Student: The target is 50S ribosomal protein L29 from Thermococcaceae: MELDLLLKRLTVVRRRKEALLLEEARLARMMKQKKLKNASLMRIVKREKEMVLREEARIVRFLRQVKA

The starting binder is a nanobody: EVQLVESGGGVVQPGGSLRLSCAASGFTISENFMYWYRQAAGIERELIASITSFGATNYVDSVKGRFTISRDNSENTMYLQMNSLRAEDTGLYYCAKPNPRVPPDDDDDDDDDYVWGQGTLVTVSS

Folding the sequences together gives this model.
Amino acid sequence: MELDLLLKRLTVVRRRKEALLLEEARLARMMKQKKLKNASLMRIVKREKEMVLREEARIVRFLRQVKA
Amino acid sequence: EVQLVESGGGVVQPGGSLRLSCAASGFTISENFMYWYRQAAGIERELIASITSFGATNYVDSVKGRFTISRDNSENTMYLQMNSLRAEDTGLYYCAKPNPRVPPDDDDDDDDDYVWGQGTLVTVSS
């Protein structure tokens, strides 16, 4: 597996992670302010956050193995 | 620059159908959360449908089973298919996306949390 492709993929995954963390915080604030009453959307966002965290961890593990 | 342009609104009889479009420019819709909101006269905007960057959809109970959110990534456009329309569906319909330049915090001035289109009017009347 080419190192350049792994690094590019990691950059994309980290961008998605940052966007998910920001949206999770935004939705939580809107729910506290009673501007949003949709708990199922928050559950979806949390699930997608877990997916991207696992993908990031997998890529990082591969990168460490390639260096070793 | 980031822009959202809604279209497809109009006058329709109860039980009718409309398809709204949200043409996006300046960003890729498949990399973003995308939202449909509506606003009836004298009421605050209401989130009615969402699609995540991974493609998961969510709806409020009042439109579930009647409205379908979708996107066409090759056209960079999101849609809202509205079936079995009712008088209470009348209002301005907006698409929205998160504003990546405004981090969420506890400040009272969070008015720019999303980027909005100008809205498209849907009138359901007999």

All structures and binding effects here are computed predictions, not experimental measurements.

What happens on mutating the binder's phenylalanine 33 to serine?

Tutor: Phe33, in CDR1, rests against the target's Leu20, Glu23 and Val45. The mutation is predicted to be very harmful, and no reliable binding pose emerges. Serine is probably too small and polar to cover that largely hydrophobic patch. The starting design remains the reference, the best so far, on which the next variant is built and judged.

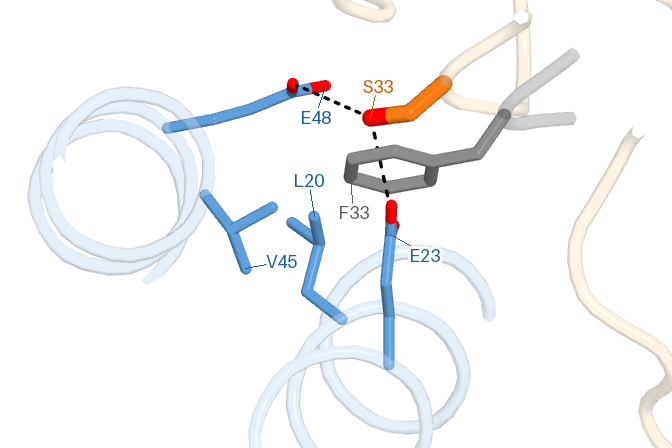
Phenylalanine 33 to serine, with the old side chain gray, the new one orange, and target Leu20, Glu23, Val45 and Glu48 blue. Throughout, dashed lines are the polar contacts of just the one model drawn; the text follows the consensus of the predictions, so the two can differ.

Student: What about phenylalanine 33 to proline, asparagine 99 to phenylalanine and aspartate 110 to glycine together?

Tutor: Phe33 covers that patch, while in CDR3 Asn99 makes a backbone hydrogen bond with target Arg26 and Asp110 grazes target Arg29. This combination is predicted to be severely damaging, leaving no credible pose. Losing the ring may be enough to explain it, but the mutations are not separated.

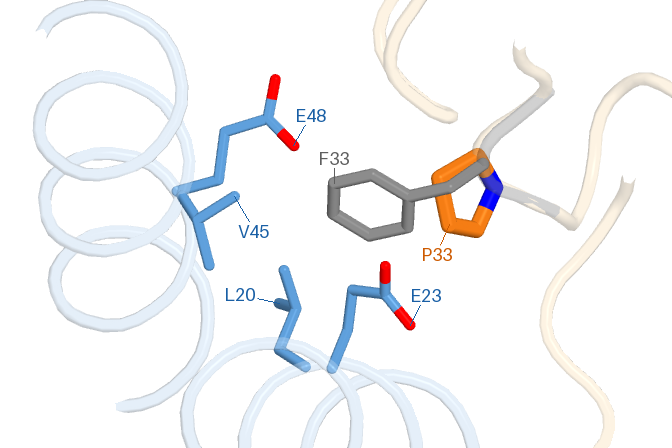
Phenylalanine 33 to proline, overlaid on the reference pose near target Leu20, Glu23, Val45 and Glu48.

Student: And asparagine 99 to aspartate alone?

Tutor: Asn99 has that backbone bond with target Arg26. The swap is predicted to be harmless, with no real gain, so the reference stands. Asp99 keeps the bond, which presumably depends little on the difference between these similarly shaped side chains.

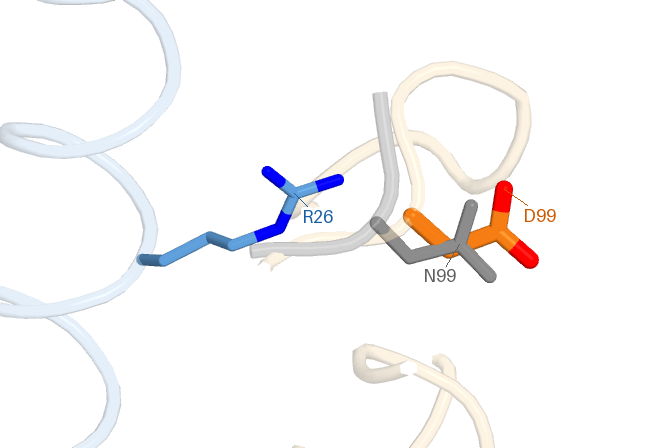
Asparagine 99 to aspartate beside target Arg26.

Student: What does asparagine 58 to aspartate do?

Tutor: Asn58, in CDR2, hydrogen-bonds to the target's Asn38 and Ser40 and lies against its Ser40, Leu41 and Ile44. The mutation is predicted to be helpful, and this variant becomes the reference. Asp58 keeps the same partners, while binder Tyr114 loses its hydrogen bond to target Glu23, so the contacts do not explain the gain. Perhaps a carboxylate accepts the local hydrogen bonds more strongly.

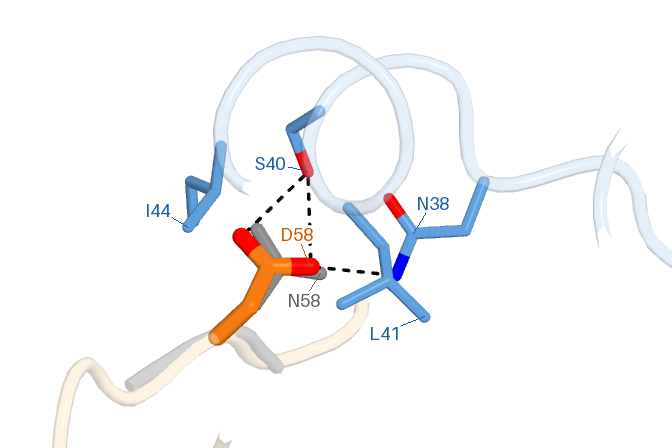
Asparagine 58 to aspartate among target Asn38, Ser40, Leu41 and Ile44.

Student: With Asp58 in the binder, how does phenylalanine 33 to serine fare?

Tutor: The ring still sits on target Leu20, Glu23 and Val45, and its removal is again predicted to be highly damaging. No dependable pose appears, suggesting that Asp58 cannot make up for the lost packing.

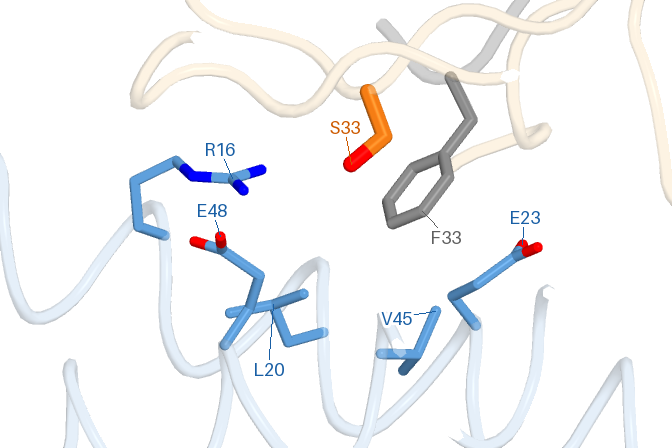
Phenylalanine 33 to serine near target Arg16, Leu20, Glu23, Val45 and Glu48.

Student: Suppose CDR3 takes asparagine 99 to tryptophan, proline 103 to isoleucine and aspartate 106 to glutamate?

Tutor: Asn99 has its backbone bond to target Arg26. Pro103 only brushes target Leu22 and Arg29, as Asp106 does target Arg29 and Gln33. The set is predicted to be harmful and is dropped. Trp99 hardly reaches Arg26, Ile103 and Glu106 find no lasting partner, and binder Pro98 leaves target Glu23. Added bulk or the loss of proline's rigidity may unsettle the loop.

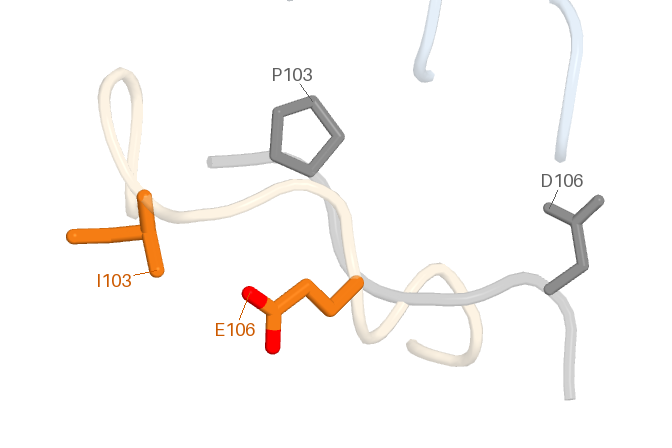
Proline 103 to isoleucine and aspartate 106 to glutamate, with the reference binder overlaid on the variant's pose.

Student: How about phenylalanine 33 to serine with phenylalanine 54 to leucine?

Tutor: Phe33 occupies its usual patch, and Phe54, in CDR2, leans on target Arg16, Glu48 and Val52. Together the mutations are predicted to be very harmful, with no trustworthy pose. Ser33 does that alone, so this says little about Leu54.

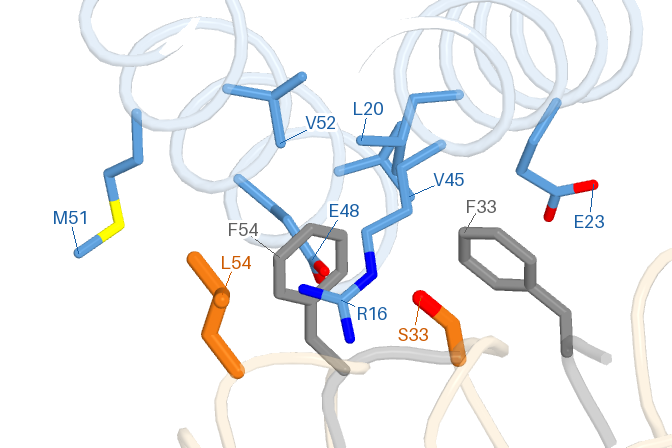
Phenylalanine 33 to serine and phenylalanine 54 to leucine, with target residues including Arg16, Leu20, Glu23, Val45, Glu48 and Val52.

Student: What follows from serine 50 to methionine and proline 98 to aspartate?

Tutor: Ser50, in CDR2, touches target Leu41, and Pro98, in CDR3, touches target Glu23. The pair is predicted to be damaging and is not kept. The binder shifts, bringing Met50 onto target Leu36. Asp98 meets target Leu22 and forms a salt bridge with target Arg26, but lies near the like charge of Glu23. Despite new contacts with target Met30, binder Phe33 loses target Leu20 and binder Thr52 loses target Glu48. Repulsion, methionine's extra length or both could drive the shift.

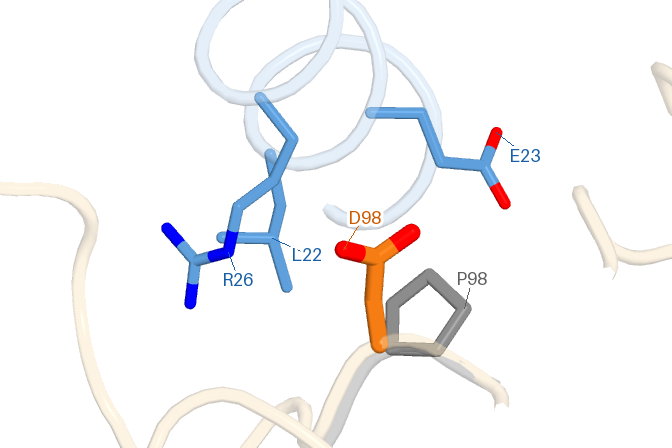
Proline 98 to aspartate near target Leu22, Glu23 and Arg26, with the reference binder overlaid on the variant's pose.

Student: And phenylalanine 33 to asparagine?

Tutor: This replaces the ring lying on target Leu20, Glu23 and Val45, and is predicted to be severely harmful. No convincing pose results. Asparagine is larger than serine, but apparently no substitute for a broad nonpolar surface.

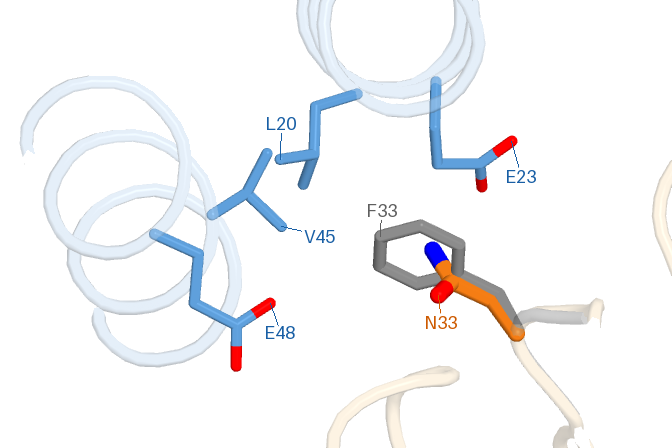
Phenylalanine 33 to asparagine, overlaid on the reference pose near target Leu20, Glu23, Val45 and Glu48.

Student: What is the effect of tyrosine 35 to glutamine?

Tutor: Tyr35, in CDR1, hydrogen-bonds to target Glu23. Glutamine there is predicted to be very damaging, and the binder cannot be placed with confidence. Glutamine can also donate hydrogen bonds, so tyrosine's reach and rigid ring probably matter.

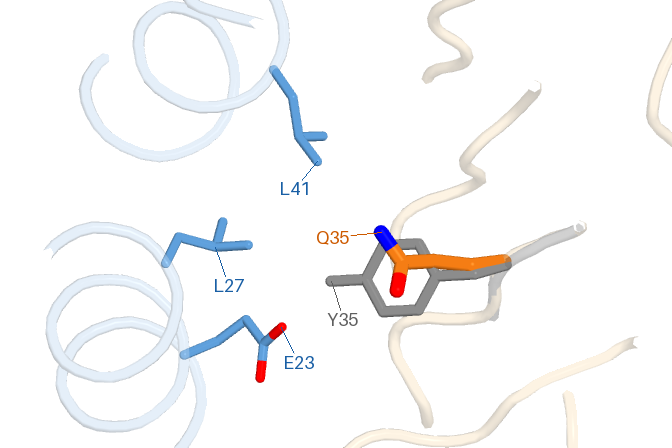
Tyrosine 35 to glutamine, overlaid on the reference pose near target Glu23, Leu27 and Leu41.

Student: What about aspartate 106 to glutamine with aspartate 113 to tryptophan?

Tutor: Asp106 skims target Arg29 and Gln33. Asp113, also in CDR3, forms salt bridges with target Arg26 and Arg29, and has packing and a backbone hydrogen bond with Arg26. The pair is predicted to be advantageous, and both mutations enter the reference. Gln106 has no stable contact, whereas Trp113 lies across target Arg26, Arg29 and Met30. Binder Ser53 and Val102 gain backbone bonds to target Arg16 and Arg26 respectively, and binder Tyr114 regains its bond to target Glu23. An indole ring can pack well against arginine and methionine, which may outweigh the lost salt bridges, though neither mutation is seen alone.

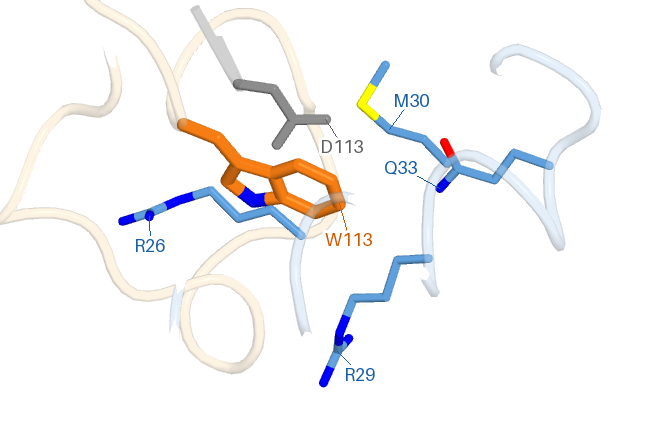
Aspartate 113 to tryptophan beside target Arg26, Arg29, Met30 and Gln33.

Student: How does a variant with phenylalanine 33 to serine, phenylalanine 54 to leucine and aspartate 58 to threonine compare?

Tutor: The rings hold the same patches as before, and Asp58 bonds to target Ser40 while touching target Leu41 and Ile44. The combination is predicted to be highly harmful and yields no reliable pose. Ser33 is the likely cause, masking any effect of Thr58.

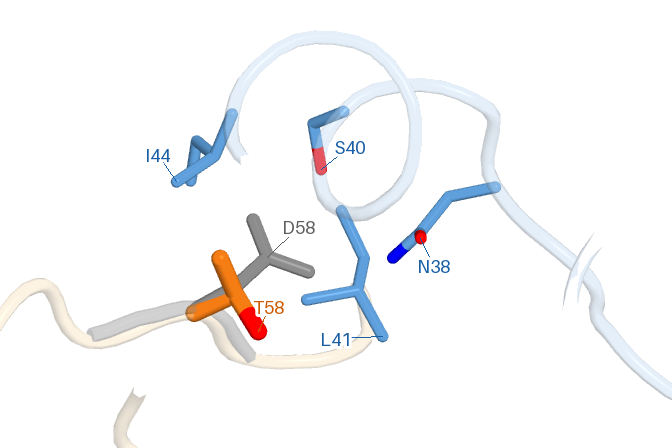
Aspartate 58 to threonine, overlaid on the reference pose near target Asn38, Ser40, Leu41 and Ile44.

Student: And serine 53 to isoleucine, asparagine 99 to aspartate and glutamine 106 back to aspartate?

Tutor: Ser53, in CDR2, and Asn99 make backbone bonds to target Arg16 and Arg26 respectively, while Gln106 has no steady partner. These mutations are predicted to be helpful, and all pass into the reference. Ile53 trades the bond for packing against Arg16, Asp99 keeps its bond, and Asp106 forms a salt bridge with target Arg29. Since Asp99 alone makes little difference in the starting design, the packing and salt bridge are the likelier contributors, in unknown shares.

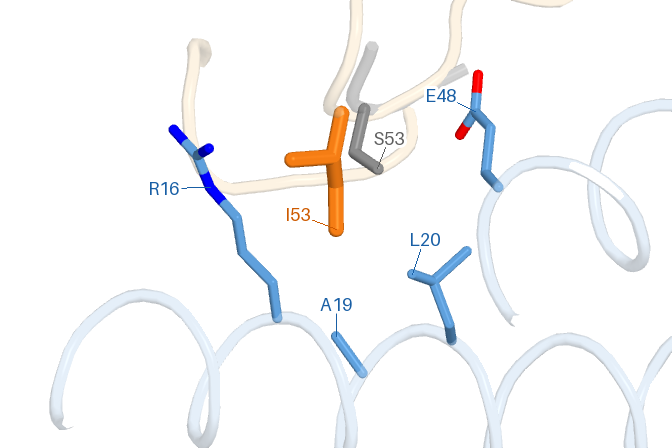
Serine 53 to isoleucine near target Arg16, Ala19, Leu20 and Glu48.

Student: What does threonine 52 to isoleucine do?

Tutor: Thr52, in CDR2, touches target Glu48 and hydrogen-bonds to it. Isoleucine is predicted to be harmful, so threonine stays. Ile52 contacts target Ile44 and Glu48 without the bond, and binder Phe33 exchanges target Val45 for Ala19. Extra nonpolar contact seems a poor replacement for a hydroxyl facing a carboxylate.

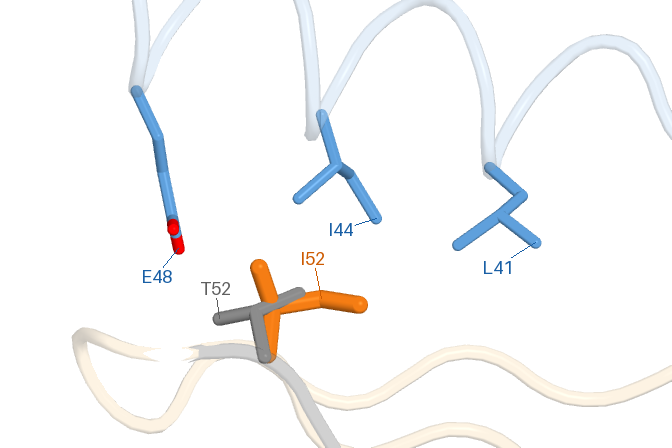
Threonine 52 to isoleucine near target Leu41, Ile44 and Glu48.

Student: How about aspartate 58 to arginine, proline 98 to leucine and aspartate 106 to glutamate?

Tutor: Asp58 bonds to target Asn38 and Ser40 and rests on target Leu41 and Ile44. Pro98 lightly touches target Glu23 and Arg26, and Asp106 pairs with target Arg29. This set is predicted to be strongly damaging. Arg58 retains only the Ser40 bond and Leu41 contact, and Glu106 loses the salt bridge. Leu98 presses against target Leu22, Glu23 and Arg26, but binder Asp99 and Val102 lose their backbone bonds to Arg26. The larger side chains may disturb the fit, and a new salt bridge from binder Glu31 to target Arg15 does not rescue it.

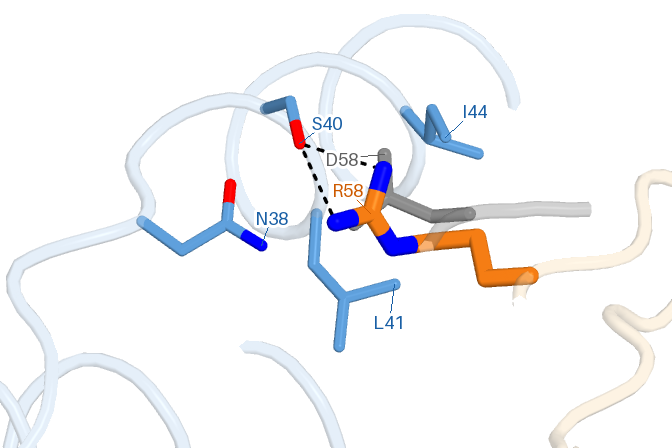
Aspartate 58 to arginine among target Asn38, Ser40, Leu41 and Ile44.

Student: What happens with tyrosine 35 to aspartate, proline 98 to alanine and tryptophan 113 to leucine?

Tutor: Tyr35 touches and bonds to target Glu23, Pro98 grazes target Glu23 and Arg26, and Trp113 covers target Arg26, Arg29 and Met30. Together these are predicted to be very harmful. Asp35 puts a negative charge beside Glu23, Ala98 touches target Leu22, and Leu113 reaches only Arg29. Some contacts appear elsewhere, but binder Asp106 loses its salt bridge and binder Tyr114 its hydrogen bond. Repulsion and reduced aromatic packing plausibly both contribute.

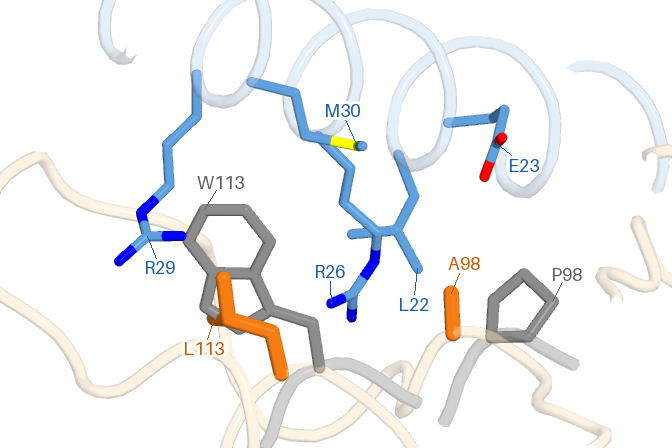
Tryptophan 113 to leucine and proline 98 to alanine near target Leu22, Glu23, Arg26, Arg29 and Met30.

Student: Which design comes out best overall?

Tutor: It is the reference carrying serine 53 to isoleucine, asparagine 58 to aspartate, asparagine 99 to aspartate and aspartate 113 to tryptophan. It is predicted to be far better than the start, with a confidently modelled interface.

Its sequence is: EVQLVESGGGVVQPGGSLRLSCAASGFTISENFMYWYRQAAGIERELIASITIFGATDYVDSVKGRFTISRDNSENTMYLQMNSLRAEDTGLYYCAKPDPRVPPDDDDDDDDWYVWGQGTLVTVSS

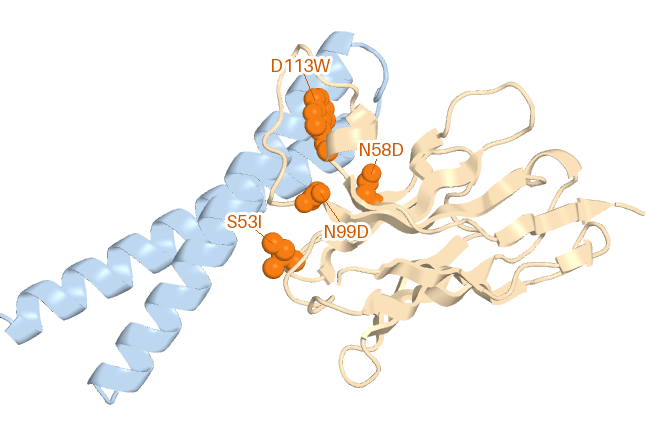
The final complex, with the target pale blue, the binder pale orange and the side chains that differ from the start as orange spheres.

Student: So what does this target want from a binder?

Tutor: The clearest lessons come from single mutations. The predictions favor phenylalanine at binder position 33 over target Leu20, Glu23 and Val45, and tyrosine at 35 bonding to target Glu23. They also favor threonine's hydroxyl at 52 for target Glu48, and aspartate at 58 beside target Asn38 and Ser40.

With less certainty, because the mutations come in groups, they favor side chains that suit the target's arginines: isoleucine at binder position 53 against Arg16, tryptophan at 113 across Arg26, Arg29 and neighboring Met30, and aspartate at 106 paired with Arg29. The best design also keeps CDR3's backbone bonds to target Arg26.

They argue against small or polar replacements for binder Phe33, and against giving up the hydroxyl-bearing side chains at 35 and 52. More tentatively, they disfavor acids at binder positions 35 or 98, close to target Glu23, and bulky residues at 50, 58, 98 or 99.